Researcher: Which surface does the binder cover? Our target is a colicin D domain-containing protein from Mycobacterium persicum, possibly a single domain of it, and the binder is a nanobody.

Target sequence: MERKYYHAKDFGVTDSRGRAGFDAFDRAVKQVVNDPATMHIQGTYRGQPAIIDYNPKSGLCVIQTPDGRFISGWRLNYEQAAYVLNEGKLGGD

Starting nanobody: EVQLVESGGGLVQAGESLRLSCAASGSIASAKLVGWYRQPPGKQREGVAAIVRRNVEIYAESVKGRFAISKANAKNTVYLQMNSLRPEDTAVYYCKVDRGNQTYWGQGTQVTVSS

Predicted complex (target, then binder):
């Protein structure tokens, strides 16, 4: 969460960087992952196996290791969303 | 080879609606992407809306909530409903189809939105 906190605004988290902000970001990420509309795509991130969780309503994306650890997340632009949905890839394959 | 012909463009006032159609000469049911791009005056072509694999719809942030894409596979036709049009939506609108390893583009239809 800490290394990727500059993405927290995409998830609606405006808290200052700190424990409260990290906890809010973690909750927002989990809300996206657990949303029934979110698609869970087994693909690759930067050439490595990953689960890509993409919510087509919000455009938000969460990237996890295959064993469920958070890697990153942000709101995808149009071309990123198309690439994830068509190829299962993100981050420069 | 698939040929794409756009229609439905025109001149409208800000706040009005237009519906674009794109007729394809071949099947679009198996396409990886069917969608709409636009080229504003003096700018590069940009994505607007698409239907991709698993029939998921994607939209440029600037058009979310205002534009709606749809398709009729039986008619090999893709549509773009454009509501609440703004002057910055002024562009040539192009239909795009990605099928197999090939990309097909239409010749474009002009949309002009005056204030």

Modeller: The site is mostly helical, with target Y78, E79, A81, A82, L85, N86 and E87 offering a mix of nonpolar, polar and acidic side chains. Target M39 and Y54 lie on strands, and P56 and K57 in a loop. Numbering is sequential along each chain and follows no antibody scheme. Every structure and binding outcome here comes from computation rather than experiment.

Researcher: The starting nanobody is our template. What does L33V+R53N+I58H+Y59F do, with position 33 in its CDR1 loop and the rest in CDR2?

Modeller: It is predicted to be damaging. It shortens a leucine, removes a charge and a hydroxyl, and makes position 58 more polar. Neither this design nor the template can be placed reliably on the target, so contacts offer no explanation.

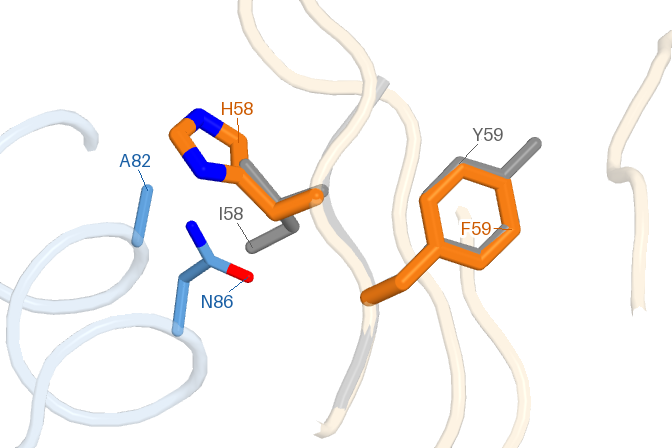
Binder I58H and Y59F near target A82 and N86, with the old binder laid onto the new pose, old side chains in gray, new ones in orange and target residues in blue. The close-ups each come from a single predicted structure, whose polar contacts are dashed; the discussion ignores those that don't recur across predictions.

Researcher: What about V52G+I58L, both in CDR2?

Modeller: That pair is predicted to be tolerated, with about no change, and the template stays. Glycine removes a side chain, while leucine shifts a branch point. The binding mode remains uncertain, so this says little about what either position needs in a formed interface.

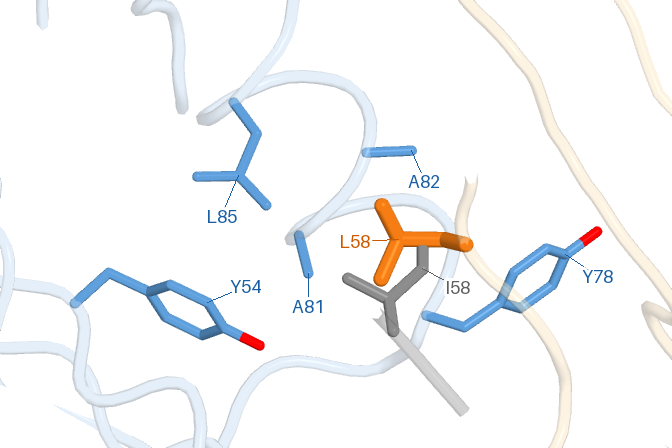
Binder I58L with target Y54, Y78, A81, A82 and L85.

Researcher: And A50T+V52L+R54S+I58L, in the same loop?

Modeller: The design is predicted to bind more weakly. Positions 50 and 52 grow and 54 loses its charge, but without a dependable pose I cannot assign a cause.

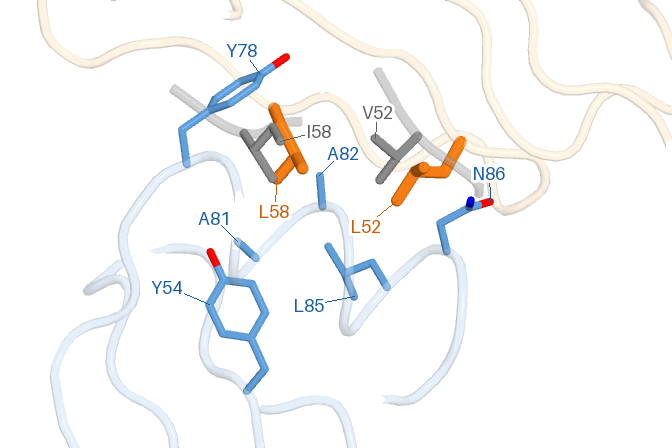
Binder I58L and V52L with target Y54, Y78, A81, A82, L85 and N86.

Researcher: How does A50Y+R54A+V56D+Y59N fare?

Modeller: It is expected to hurt. CDR2 gains a ring at 50, loses one at 59 and shifts toward negative charge. Where those groups would meet the target is unresolved.

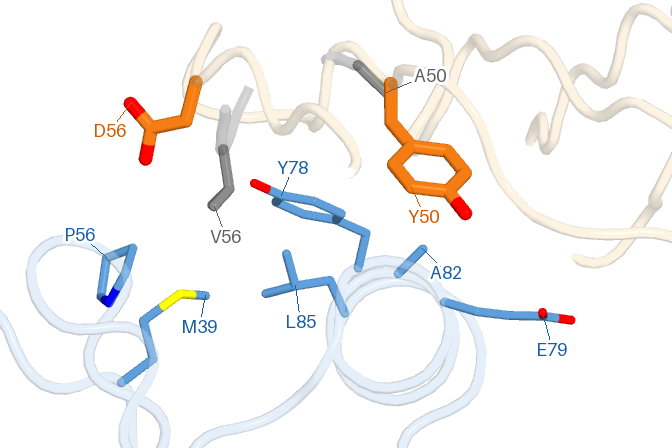
Binder A50Y and V56D with target M39, P56, Y78, E79, A82 and L85.

Researcher: Suppose CDR2 takes I58R+Y59E.

Modeller: The predicted effect is negative. Two largely nonpolar side chains become charged. Charges are costly to bury, though the placement is too uncertain to say whether that happens here.

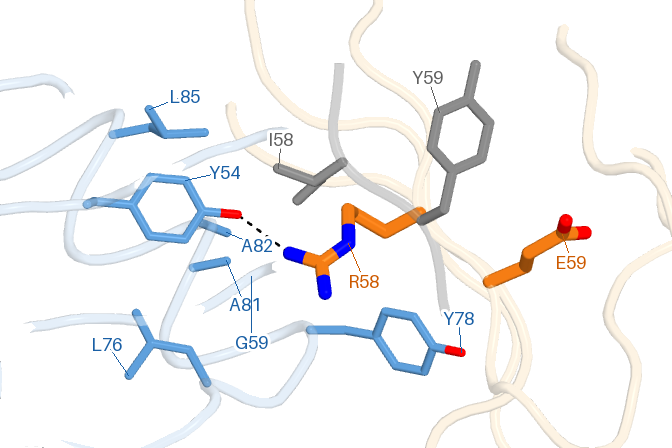
Binder I58R and Y59E with target Y54, L76, Y78, A81, A82 and L85.

Researcher: What follows from K32D+A50N+I58P+Y59H?

Modeller: Weaker binding is predicted. The charge at CDR1 position 32 reverses, and proline restricts the CDR2 backbone. Either could matter, but no trustworthy contacts separate them from the other mutations.

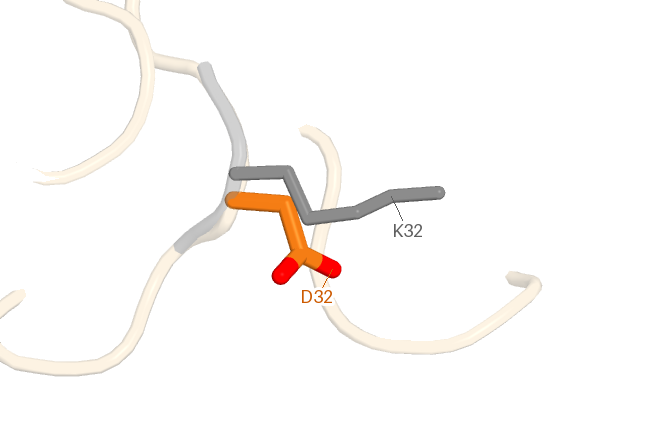
Binder K32D, with the old binder laid onto the new pose and no target residue close enough to be drawn.

Researcher: And I58F+Y59V?

Modeller: This pair is predicted to be damaging. In effect it moves an aromatic ring one place along CDR2, and the nanobody still has no settled position.

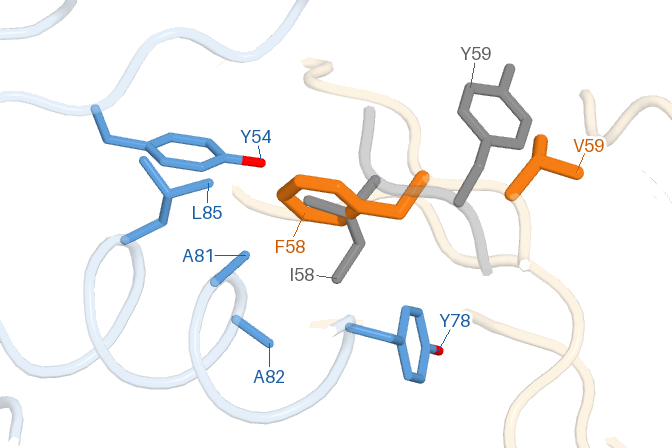
Binder I58F and Y59V with target Y54, Y78, A81, A82 and L85.

Researcher: What does A50I+V52Y give?

Modeller: It is expected to hurt. Both CDR2 side chains become bulkier without producing a clear interface, and their separate effects are unknown.

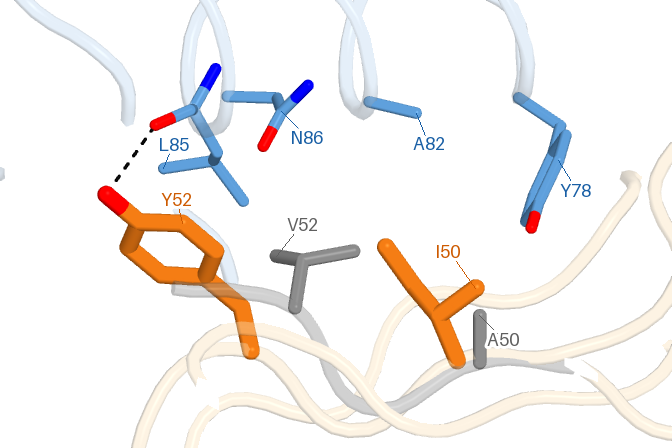
Binder V52Y and A50I with target Y78, A82, L85 and N86.

Researcher: How about L33Q+A50P+R54S+I58V?

Modeller: That design is predicted to bind more weakly. CDR1 gains an amide, while CDR2 gains a proline and has two side chains shortened. The pose is again too doubtful to interpret.

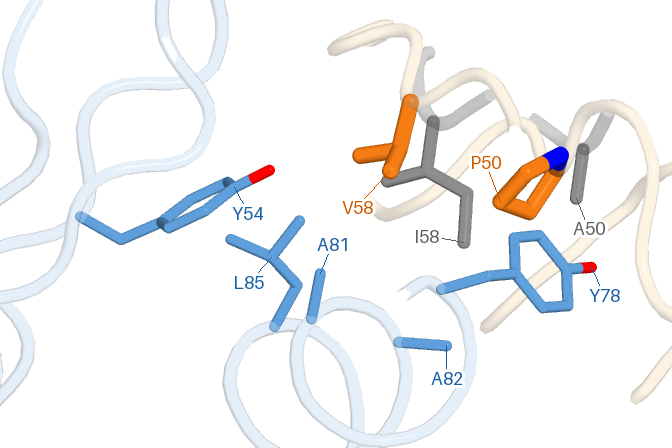
Binder I58V and A50P with target Y54, Y78, A81, A82 and L85.

Researcher: I58V+D98R+N101G+T103Q also reaches into CDR3, at 98, 101 and 103. What happens?

Modeller: The predicted effect is negative, so the starting nanobody remains the template. Position 98 turns positive and glycine may loosen the loop, but no reliable contacts account for the result.

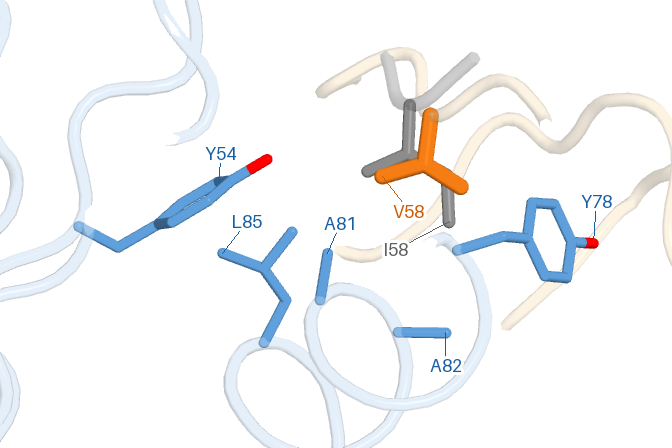
Binder I58V with target Y54, Y78, A81, A82 and L85.

Researcher: What about L33D+V52F+R53K+R54S, in CDR1 and CDR2?

Modeller: It is predicted to bind far more tightly, and it becomes the template. The nanobody now has a well-defined pose. Binder F52 rests against target A82, L85 and N86, while binder D33 forms a hydrogen bond with target N86. Binder K53 and S54 make no consistent contact.

A broad phenyl ring plausibly suits the space over a small alanine and beside a leucine, and aspartate can accept a hydrogen bond, which the old leucine side chain cannot. That points to positions 52 and 33, although the four mutations arrive together and none is isolated.

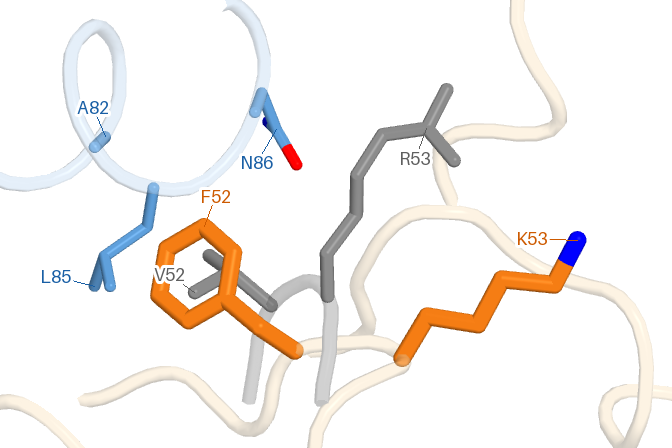
Binder V52F and R53K with target A82, L85 and N86.

Researcher: On that template, what does F52V+V56I do in CDR2?

Modeller: It is predicted to be strongly damaging and is not kept. Binder V52 still reaches target L85 and N86 but loses A82. Binder V56 lies against target M39, P56 and L85, whereas I56 retains only M39 and L85. Binder K53 now touches target N86 and hydrogen-bonds to its backbone, apparently without compensating. Poorer nonpolar packing is a likely cause, and either mutation could contribute.

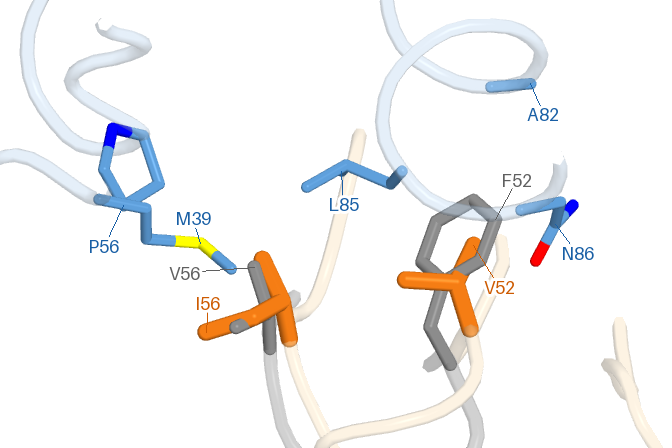
Binder V56I and F52V with target M39, P56, A82, L85 and N86.

Researcher: D33E+D98E lengthens an acidic side chain in both CDR1 and CDR3. What is the prediction?

Modeller: The pair is predicted to be advantageous, and both mutations enter the template. Binder E33 keeps the hydrogen bond to target N86. Binder D98 only grazes N86, while E98 comes close to target E87, a like charge. Binder K32 also stops packing against N86. Those contacts do not explain the gain. Glutamate's extra reach might suit the bond from position 33, but that is conjecture.

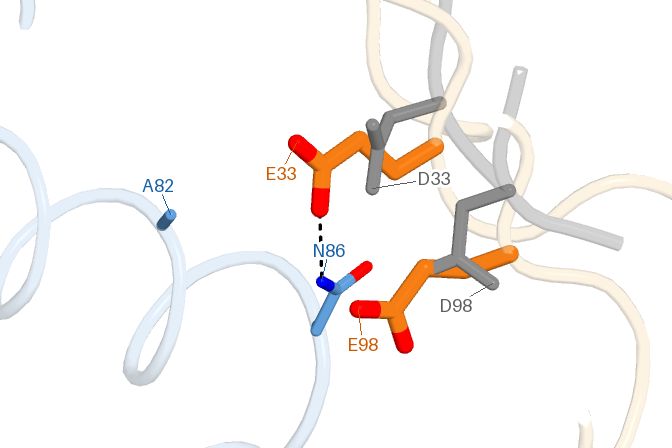
Binder D33E and D98E with target A82 and N86.

Researcher: How does K32L+A50F+I58W+Y59F compare?

Modeller: It is predicted to bind far more weakly, so the template stands. In the template, binder K32 forms a salt bridge with target E87, and binder A50 has a backbone hydrogen bond to target Y78. Binder I58 sits against target Y78, A81 and A82, and binder Y59 just brushes Y78. After the mutations the defined pose disappears. Leucine cannot form the salt bridge, and large rings at 50 and 58 may crowd the target helix.

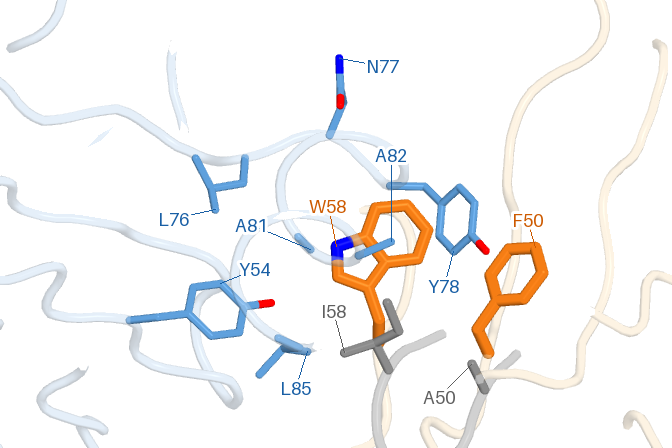
Binder I58W and A50F with target Y54, L76, N77, Y78, A81, A82 and L85.

Researcher: And F52P+Y59F?

Modeller: That is expected to hurt badly, and it is not carried forward. The nanobody again loses its reliable placement. Proline removes the ring covering target A82, L85 and N86 and may distort CDR2. Binder Y59 has only marginal contact with target Y78, so I suspect position 52, without being able to exclude 59.

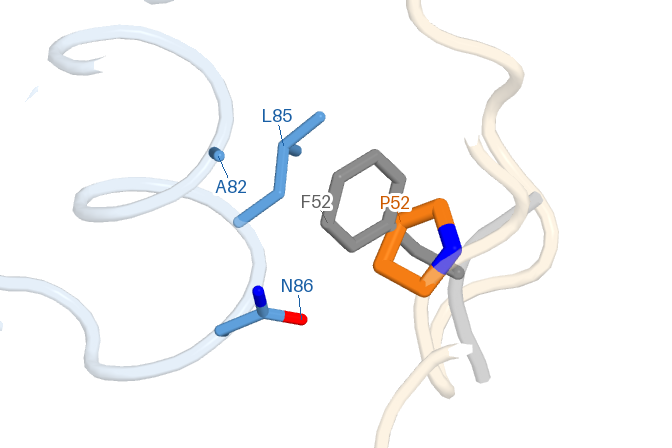
Binder F52P with target A82, L85 and N86.

Researcher: What comes of I58L+E98I, in CDR2 and CDR3?

Modeller: The predicted effect is positive, and this design becomes the template. Binder L58 covers target Y78, A81 and A82, as isoleucine does. Binder I98 only skims target N86, but the like-charge pairing with target E87 is gone. The gain comes despite the loss of binder A50's backbone hydrogen bond to target Y78.

Relief of repulsion is plausible, as is a better fit for leucine. Charge at 98 cannot explain every result, since E98 enters in an improved design and R98 in a poorer one, each alongside other mutations.

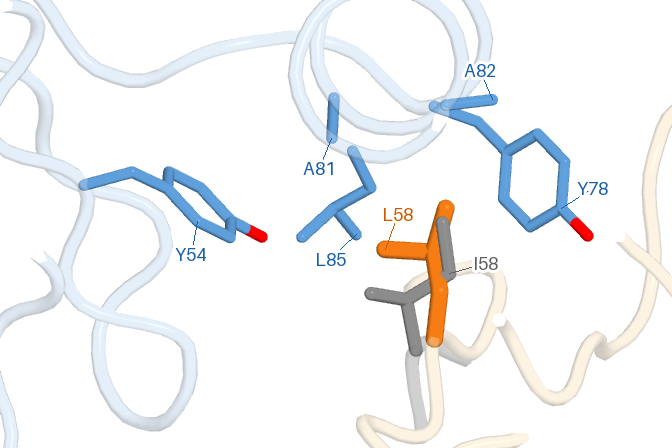
Binder I58L with target Y54, Y78, A81, A82 and L85.

Researcher: What about F52V+Y59V in CDR2?

Modeller: Much weaker binding is predicted, and the template is unchanged. Binder V52 holds on to target L85 but loses A82 and N86. Binder V59, like the tyrosine, hardly meets target Y78. Although binder L58 gains contact with target L85, binder K32 loses its salt bridge to target E87, and binder Y37, in the framework, loses its hydrogen bond and packing with target E79. These wider losses suggest that F52 helps seat the whole nanobody, though Y59V may share the responsibility.

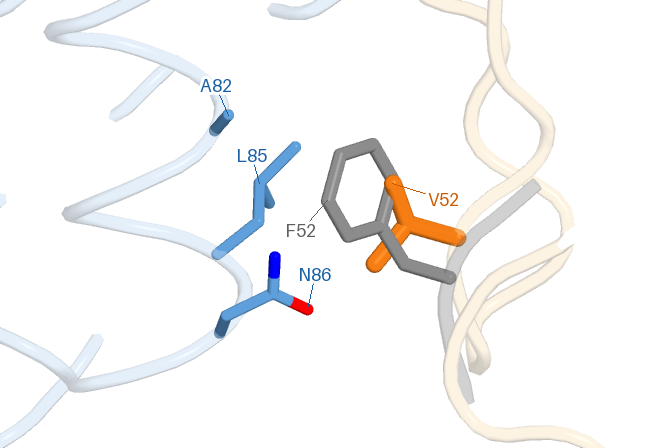
Binder F52V with target A82, L85 and N86.

Researcher: Which design is best overall?

Modeller: The current template, which carries L33E+V52F+R53K+R54S+I58L+D98I relative to the start. It is predicted to bind far more tightly than the starting nanobody, and its interface is modelled with confidence.

Final sequence: EVQLVESGGGLVQAGESLRLSCAASGSIASAKEVGWYRQPPGKQREGVAAIFKSNVELYAESVKGRFAISKANAKNTVYLQMNSLRPEDTAVYYCKVIRGNQTYWGQGTQVTVSS

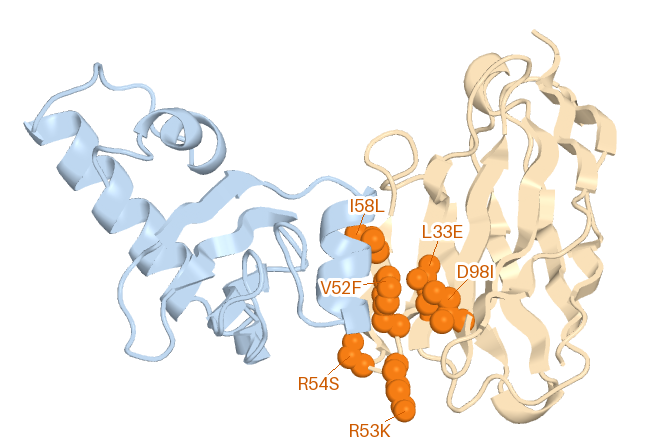
The whole final complex, with the target in pale blue, the binder in pale orange and side chains that differ from the start as orange spheres.

Researcher: So what does this target want from a binder?

Modeller: The predictions favor a nonpolar CDR2 face laid over the target helix. That means phenylalanine at binder 52 against target A82, L85 and N86, valine at binder 56 against target M39, P56 and L85, and leucine or isoleucine at binder 58 against target Y78, A81 and A82.

Around that face, they favor polar partners: lysine at binder 32 for target E87, and glutamate or aspartate at binder 33 for target N86. In the framework, binder Y37 lies against target Y78 and E79 and hydrogen-bonds to E79, while binder A49 makes a backbone hydrogen bond to target Y78. An uncharged residue at binder 98 may be preferable near target E87.

The predictions argue against replacing binder F52 with valine or proline, and against combining the loss of K32 with bulky rings at 50 and 58. Every design that alters binder Y59 also fares worse, despite its slight contact. Because the mutations always come in groups, each of these single-position preferences remains an inference.